# A minibinder against a molybdopterin dinucleotide-binding domain

The target is a bacterial molybdopterin dinucleotide-binding domain-containing protein.

Target sequence: MTITGILNTARTLKQGATMHIAKDAPEYLEAISYVGISEDDLDKAGLVEGDNVKIVSPYGEAVVEVKKMDVQSASFFMPLSYIANRLVSAETHGTGVPGFKNTEVTITKA

Starting binder sequence: SESEEEERERIKEQFRIHMAVLKQDALELLEELPLTKEELEELRKLVREYMKEAKEEFEKVIGDDEDIEDYYNEILEEVEELFDEALNQ

Co-folded model of the target and the binder:
């Protein structure tokens, strides 16, 4: 039960609103430690919102929680953070906007 | 070419996702937090800033695009309505 698609990352409003909270606080971790997946792709993978998943790219891997999102099939979203930076090319690190390189990832239940 | 057209469509979808996430975060923060009027105004300013920065960055990559402009304006209107409602309470 593996799904494949393109990872999209961007700075989120919740990250901006929680910038004053300690980086190890649960509220901050919840704001950055997820991957948004379409309902169709969740069904294909046998996943439900709140499940833990492993995401693998050519650059690395991470384990995060699943959120259901209104995205197209084979498109995934993560907040831009040190977690997402494990998965994407270094040239997208440190920007406040989404990287424009296609980062292909595979996602499996953790 | 076909390769450029495919990349252009992926970039536009990336923009759509970014705008949708900004709006969804705003909605959730407004529902979950007892924000003061000053905090609401700061959050409104922040979401405007993030939306504008995103639009400008996408335009650097794909140039002016009618779909980008239309979607940006649609989401901005919806976001402004969310904050107008919150400030009337």
């Amino acid at each position: 039960m593996t799904i494949t698609g393109i990872l999209n990352t961007a700075r989120t409003l919740k990250q901006g609103a929680t910038m004053h909270i300690a980086k190890d606080a649960p509220e901050y971790l919840e704001a950055i430690s997820y991957v948004g997946i379409s309902e169709d792709d969740l069904d294909k993978a046998g996943l439900v919102e709140g499940d833990n998943v492993k995401i693998v790219s050519p650059y690395g891997e991470a384990v995060v929680e699943v959120k259901k999102m209104d995205v197209q099939s084979a498109s995934f979203f993560m907040p831009l953070s040190y977690i997402a930076n494990r998965l994407v090319s270094a040239e997208t690190h440190g920007t406040g906007v989404p990287g424009f390189k296609n980062t292909e990832v595979t996602i499996t239940k953790a | 070419s076909e390769s450029e057209e495919e990349e252009r469509e992926r970039i536009k979808e990336q923009f759509r996702i970014h705008m949708a996430v900004l709006k969804q975060d705003a909605l959730e923060l407004l529902e979950e937090l007892p924000l003061t009027k000053e905090e609401l105004e700061e959050l409104r300013k922040l979401v405007r800033e993030y939306m504008k920065e995103a639009k400008e960055e996408f335009e650097k990559v794909i140039g002016d695009d009618e779909d980008i402009e239309d979607y940006y304006n649609e989401i901005l209107e919806e976001v402004e309505e969310l904050f107008d409602e919150a400030l009337n309470q």

Every structure described here is computed rather than measured, as is every gain, loss or lack of change in binding.

## Q14F

Q14, in the binder's first helix, rests against target N8. Q14F is predicted to make binding stronger. The phenylalanine keeps N8 and adds target T9, A10 and P98, although binder F58 gives up P98. A broad ring probably covers this patch better than a flexible amide. This variant becomes the parent sequence.

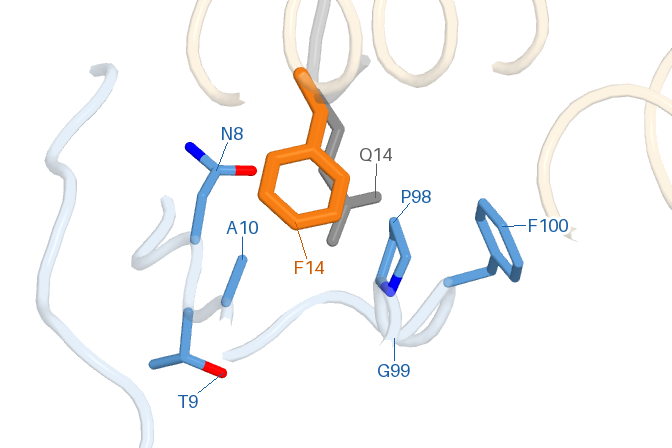
Q14F beside target N8, T9, A10, P98, G99 and F100, with the old side chain gray, the new one orange and the target blue. Dashes in these pictures mark polar contacts in a single prediction; the discussion ignores those that don't recur across predictions.

## L22D and V47A

Binder L22, in the first helix, touches target T12 and L13, and V47 meets L13 from the second helix. The pair of replacements compromises predicted affinity. A47 still reaches target L13, while D22 trades its packing for a hydrogen bond to the L13 backbone. Putting a charge beside that leucine may be the cost, but the effects are not separated. Neither replacement is kept.

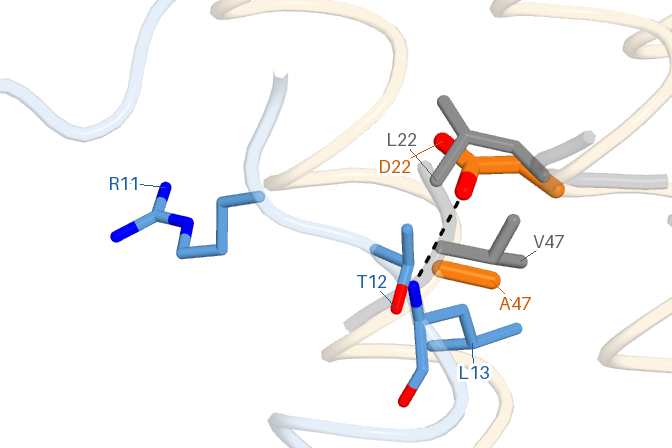
L22D and V47A with target R11, T12 and L13.

## R10K and E13I

In the first helix, binder R10 lies against target N102 and hydrogen-bonds to it, while E13 touches target Q72. My read on R10K with E13I is a large predicted loss in affinity. I13 retains Q72, but K10 only grazes N102. I suspect the lysine, which lacks the reach and multiple donors of arginine. The parent sequence stands.

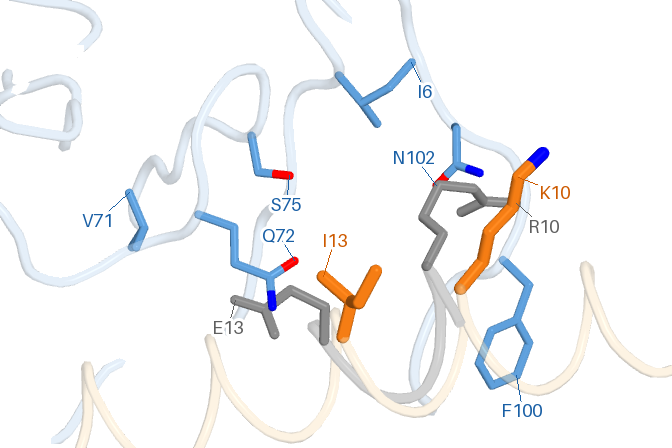
R10K and E13I near target I6, Q72, F100 and N102.

## F14Q and Y50E

Binder F14 covers target N8, T9, A10 and P98, and Y50, in the second helix, spans target R11, T12, L13 and G16. With F14Q and Y50E, this is likely a much poorer binder than the parent sequence. Q14 retreats to N8 alone, and E50 exchanges the tyrosine's packing for a salt bridge with R11. The reversion undoes a known predicted gain, and an ion pair probably substitutes poorly for the other ring. Both are dropped.

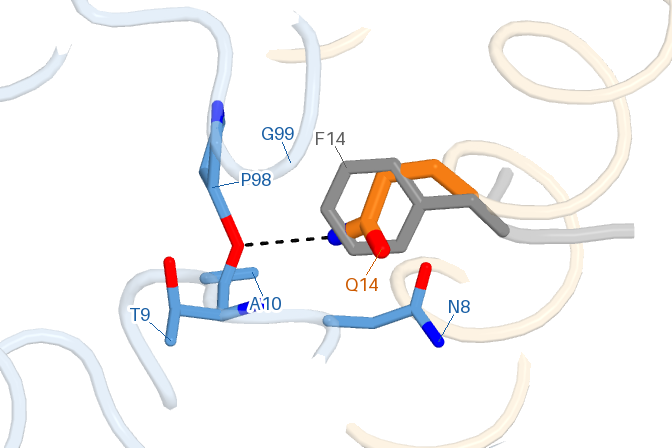
F14Q with target N8, T9, A10, P98 and G99.

## E13I, L29M and V47A

Binder E13 touches target Q72, L29 in the first helix contacts target L13 and K14, and V47 also meets L13. With these replacements, the modelled hold on the target tightens. Each new residue keeps its predecessor's partners. Elsewhere, binder R10 shifts its hydrogen bonding from target N102 to the backbone of F100 and K101, and binder D25 gains a bond to target T12.

The helices may settle a little differently, but no single replacement can take the credit. E13I and V47A are evidently tolerable here, which strengthens the suspicion that R10K and L22D caused the earlier losses. All three enter the parent sequence.

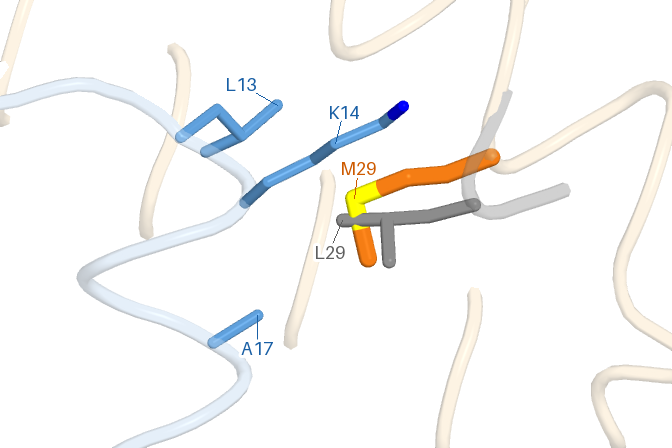
L29M with target L13, K14 and A17.

## D25E

Binder D25, in the first helix, lies against target L13 and K14 and hydrogen-bonds to their backbone and to T12. The predicted effect of D25E on affinity is detrimental. Glutamate keeps those bonds and adds one to target Y34, but its packing moves from L13 to T12, and binder V21 loses T12. The extra methylene probably crowds a site that fits aspartate, so D25 stays.

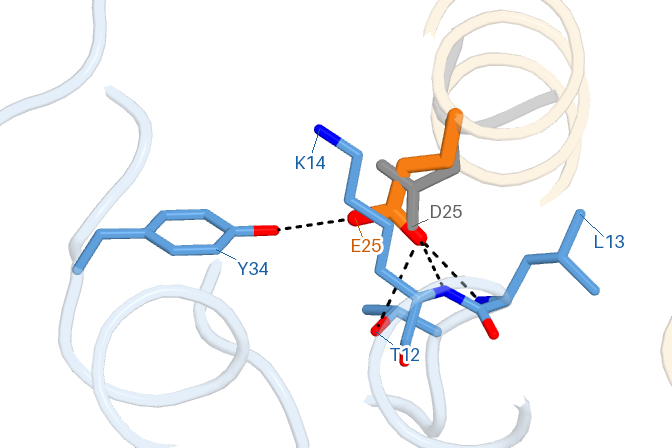
D25E with target T12, L13, K14 and Y34.

## I17V and E28W

Along the first helix, binder I17 sits against target V71 and F77, and E28 forms salt bridges with target K14 and K67. I17V with E28W makes predicted binding much weaker. V17 leaves its hydrophobic partners for target N8. W28 finds target Y34, K67 and M69 but cannot pair with the lysines' charges. Either loss could matter, and neither replacement is retained.

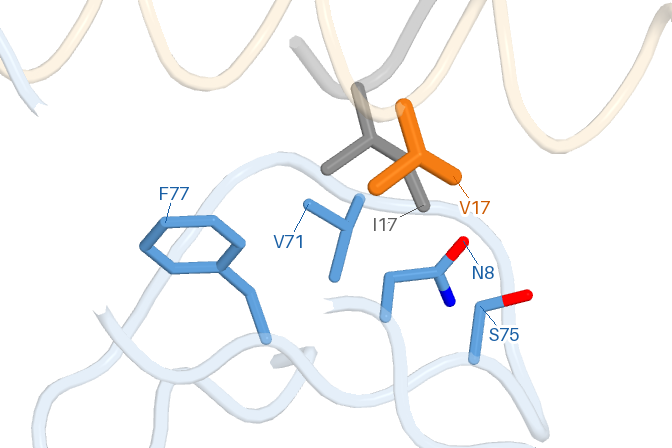
I17V with target N8, V71, S75 and F77.

## I13Q

Binder I13 leans on target Q72. The I13Q replacement lowers computed affinity. Glutamine abandons Q72 for a hydrogen bond to the backbone of target D70, while binder I17 loses target F77 and binder R10 loses some of its grip. The new bond may favor a slightly displaced helix at the expense of neighboring contacts. Isoleucine remains.

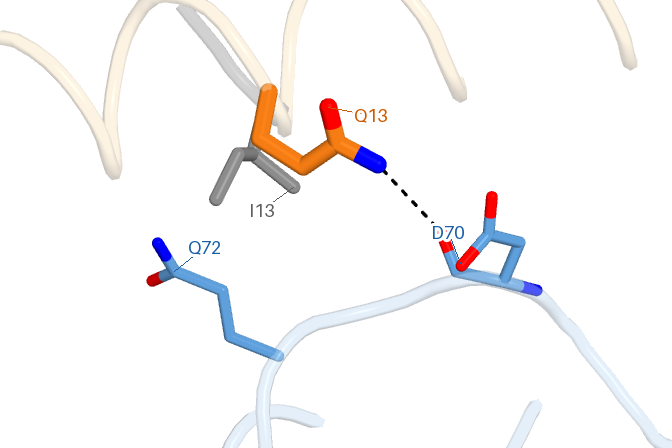
I13Q with target D70 and Q72, the old binder laid onto the new pose.

## E2D

E2, in the loop at the binder's N-terminus, just brushes target N102. My read on E2D is a probable loss in affinity. D2 has no steady partner, and binder R10 loses its bonds to the backbone of target F100 and K101. Glutamate might help position that arginine, though so faint a contact explains little. The parent sequence is unchanged.

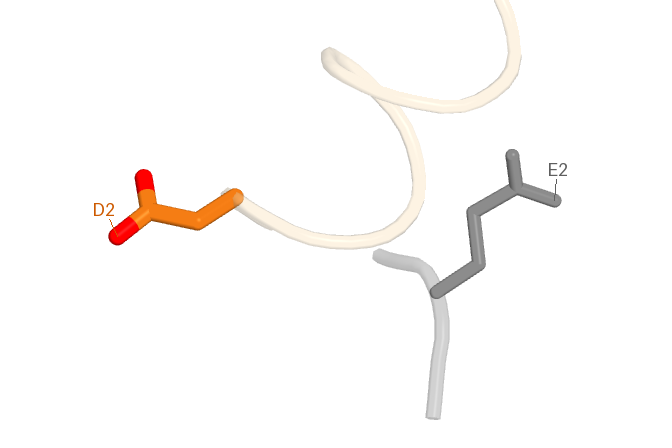
E2D, the old binder laid onto the new pose, with no target residue near enough to draw.

## I17M and E32Y

Binder I17 contacts target V71 and F77, while E32, late in the first helix, grazes target K14. I17M with E32Y likely gives a poorer binder than the parent sequence. M17 keeps its partners and adds target N8 and S75, Y32 makes no lasting contact, and binder D25 loses its bond to target T12. The methionine's flexibility or the missing charge near K14 could be responsible. Neither replacement goes forward.

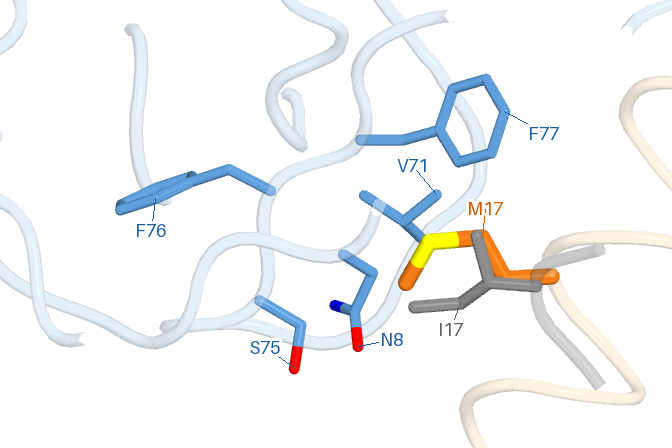
I17M with target N8, V71, S75, F76 and F77.

## D25E and L43A

Binder D25 bonds to target T12 and the L13–K14 backbone, and L43, in the second helix, presses against target L13. With D25E and L43A, the predicted hold loosens sharply. E25 behaves as before, A43 scarcely reaches L13, and binder L46 and Y50 lose target A17 and G16, respectively. Since D25E alone costs less, L43A probably adds to the loss by leaving L13 less enclosed. Both are discarded.

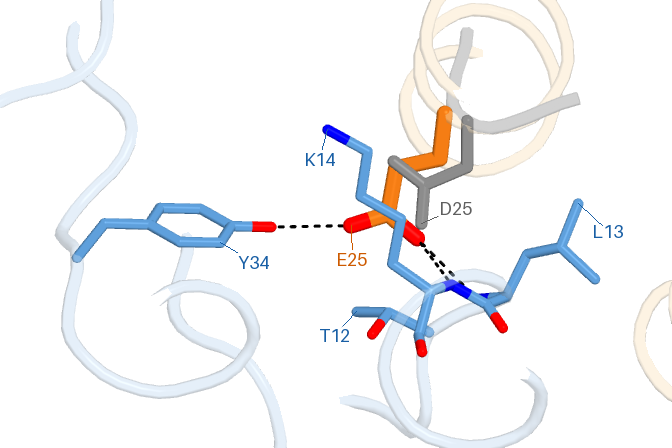
D25E with target T12, L13, K14 and Y34.

## A26S and E32M

Binder A26, in the first helix, only skims target L13, and E32 does the same with target K14. The expected effect of A26S with E32M is detrimental. S26 stays marginal, M32 has no stable partner, and binder R10 loses its bond to the target K101 backbone. The local contacts do not explain the result, although this variant, like the one with E32Y, removes an acid near K14. The parent sequence stands.

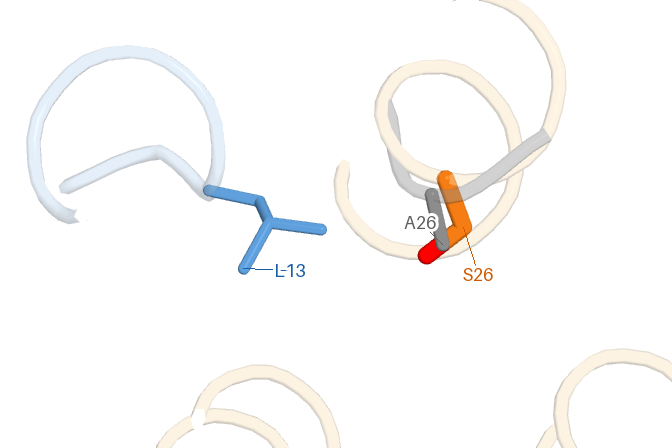
A26S beside target L13.

## V21S and D25G

A helical turn apart, binder V21 nestles among target T12, M69 and F77, and D25 bonds to target T12 and the L13–K14 backbone. V21S with D25G makes modelled binding much weaker. S21 keeps only F77, G25 loses the aspartate's hydrogen bonds, and binder H18 releases the backbone of target R11. Removing a hydrophobic contact and a polar anchor together probably undermines the middle of the interface, and glycine may also destabilize the helix. Neither is kept.

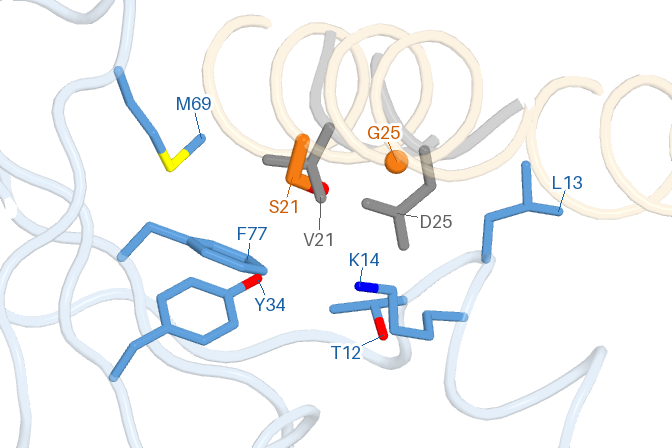
V21S and D25G with target T12, L13, K14, M69 and F77.

## R10S, Y50H and F58M

Binder R10 touches target I6 and N102 and bonds to the F100–K101 backbone. In the second helix, Y50 bonds to target R11 and covers the stretch through G16, while F58 grazes target F100. These replacements severely compromise predicted affinity. S10 and M58 make no steady contact, and H50 retains only T12. The blame cannot be divided, but the result fits the earlier large losses in variants lacking R10 or Y50. All three are dropped.

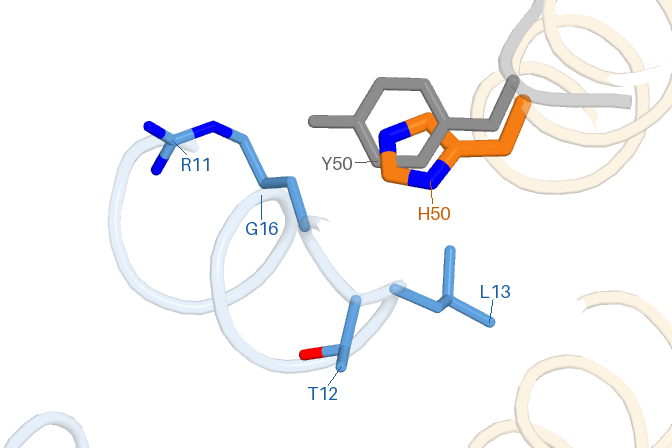
Y50H with target R11, T12, L13 and G16.

## M29K and A47V

Binder M29 lies against target L13 and K14, and A47 meets L13 from the other helix. My read on M29K with A47V is a large predicted loss in affinity. The complex has no reliable pose, so new contacts cannot be assigned. Valine at 47 was accommodated earlier, which points tentatively to a lysine placed beside a hydrophobic residue and another positive charge. The parent sequence is retained.

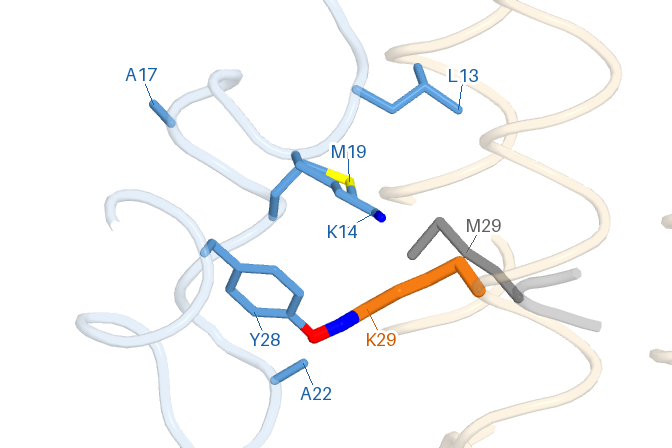
M29K near target L13, K14 and A17.

## E2N

Binder E2 makes glancing contact with target N102. E2N likely yields a poorer binder than the parent sequence. As with aspartate, the side chain finds no steady partner, and binder R10 loses its bonds to the target F100–K101 backbone. Both shorter residues fare worse, charged or not, so reach may matter, though the link to R10 remains uncertain. E2 stays.

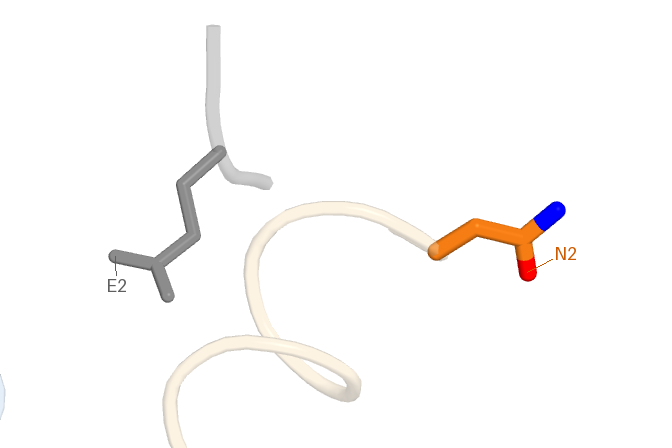
E2N, the old binder laid onto the new pose, with no target residue close enough to show.

## L43W

Binder L43 sits against target L13. With L43W, the computed hold on the target loosens greatly. Tryptophan contacts target A17 and leaves L13. Taken with the alanine variant, this suggests that the site needs a medium-sized aliphatic side chain, since neither a smaller nor a bulkier one keeps a firm contact with L13. Leucine is retained.

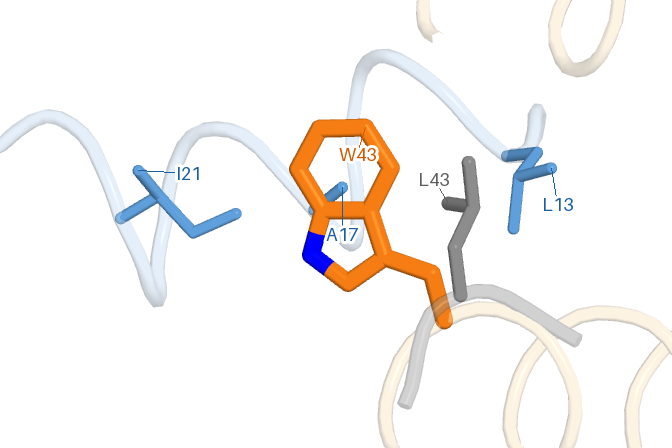
L43W with target L13, A17 and I21.

## F14H and E49N

Binder F14 now contacts target N8, A10 and F100, while E49, in the second helix, has no steady target partner. The predicted effect of F14H with E49N is beneficial. H14 lies against target N8, G99 and F100 and hydrogen-bonds to N8 and the G99 backbone. N49 remains unengaged. Histidine is the likelier contributor, since it keeps a flat ring while satisfying nearby polar groups, but it is not tested alone. Both replacements are carried forward.

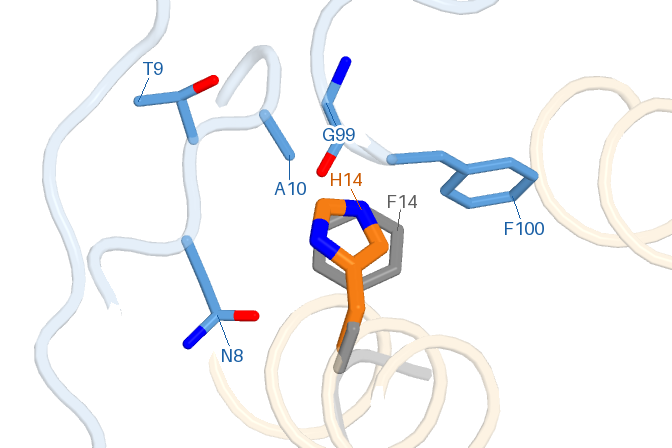
F14H with target N8, T9, A10, G99 and F100.

## What this target wants from a binder

That last variant is the best overall. It differs from the start by E13I, Q14H, L29M, V47A and E49N, is predicted to bind far better, and has a confidently modelled interface.

Final binder sequence: SESEEEERERIKIHFRIHMAVLKQDALEMLEELPLTKEELEELRKLARNYMKEAKEEFEKVIGDDEDIEDYYNEILEEVEELFDEALNQ

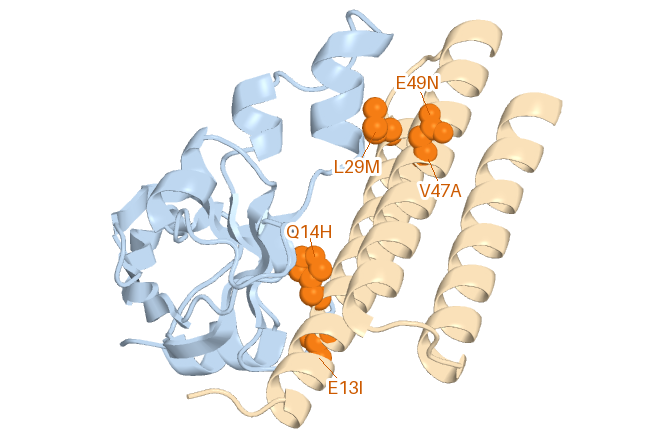
The final complex, with the target pale blue, the binder pale orange and side chains that differ from the start as orange spheres.

The predictions favor a hydrophobic enclosure around target L13, built from binder L22, M29, L43, L46, A47 and Y50. Leucine suits 43, and tyrosine appears to suit 50, where it both covers the surface and bonds to target R11. Beside this enclosure, they favor a short acid at binder 25 for the target L13–K14 backbone, and probably glutamate at 28 for target K14 and K67.

Further along the first helix, the favored binder has branched hydrophobic residues at 13 for target Q72, at 17 for target V71 and F77, and at 21 for target T12, M69 and F77. It has a ring at 14, preferably one that can hydrogen-bond to target N8 and G99, arginine at 10 for the target F100–N102 loop, and glutamate at 2.

The predictions disfavor charges in the L13 enclosure, resizing residue 43, lengthening D25, and shortening the side chains at 2, 10 or 50, although several of these lessons rest on combined replacements. They also caution against trading established packing for a new polar bond, which accompanies a predicted loss at binder positions 13, 22, 25 and 50.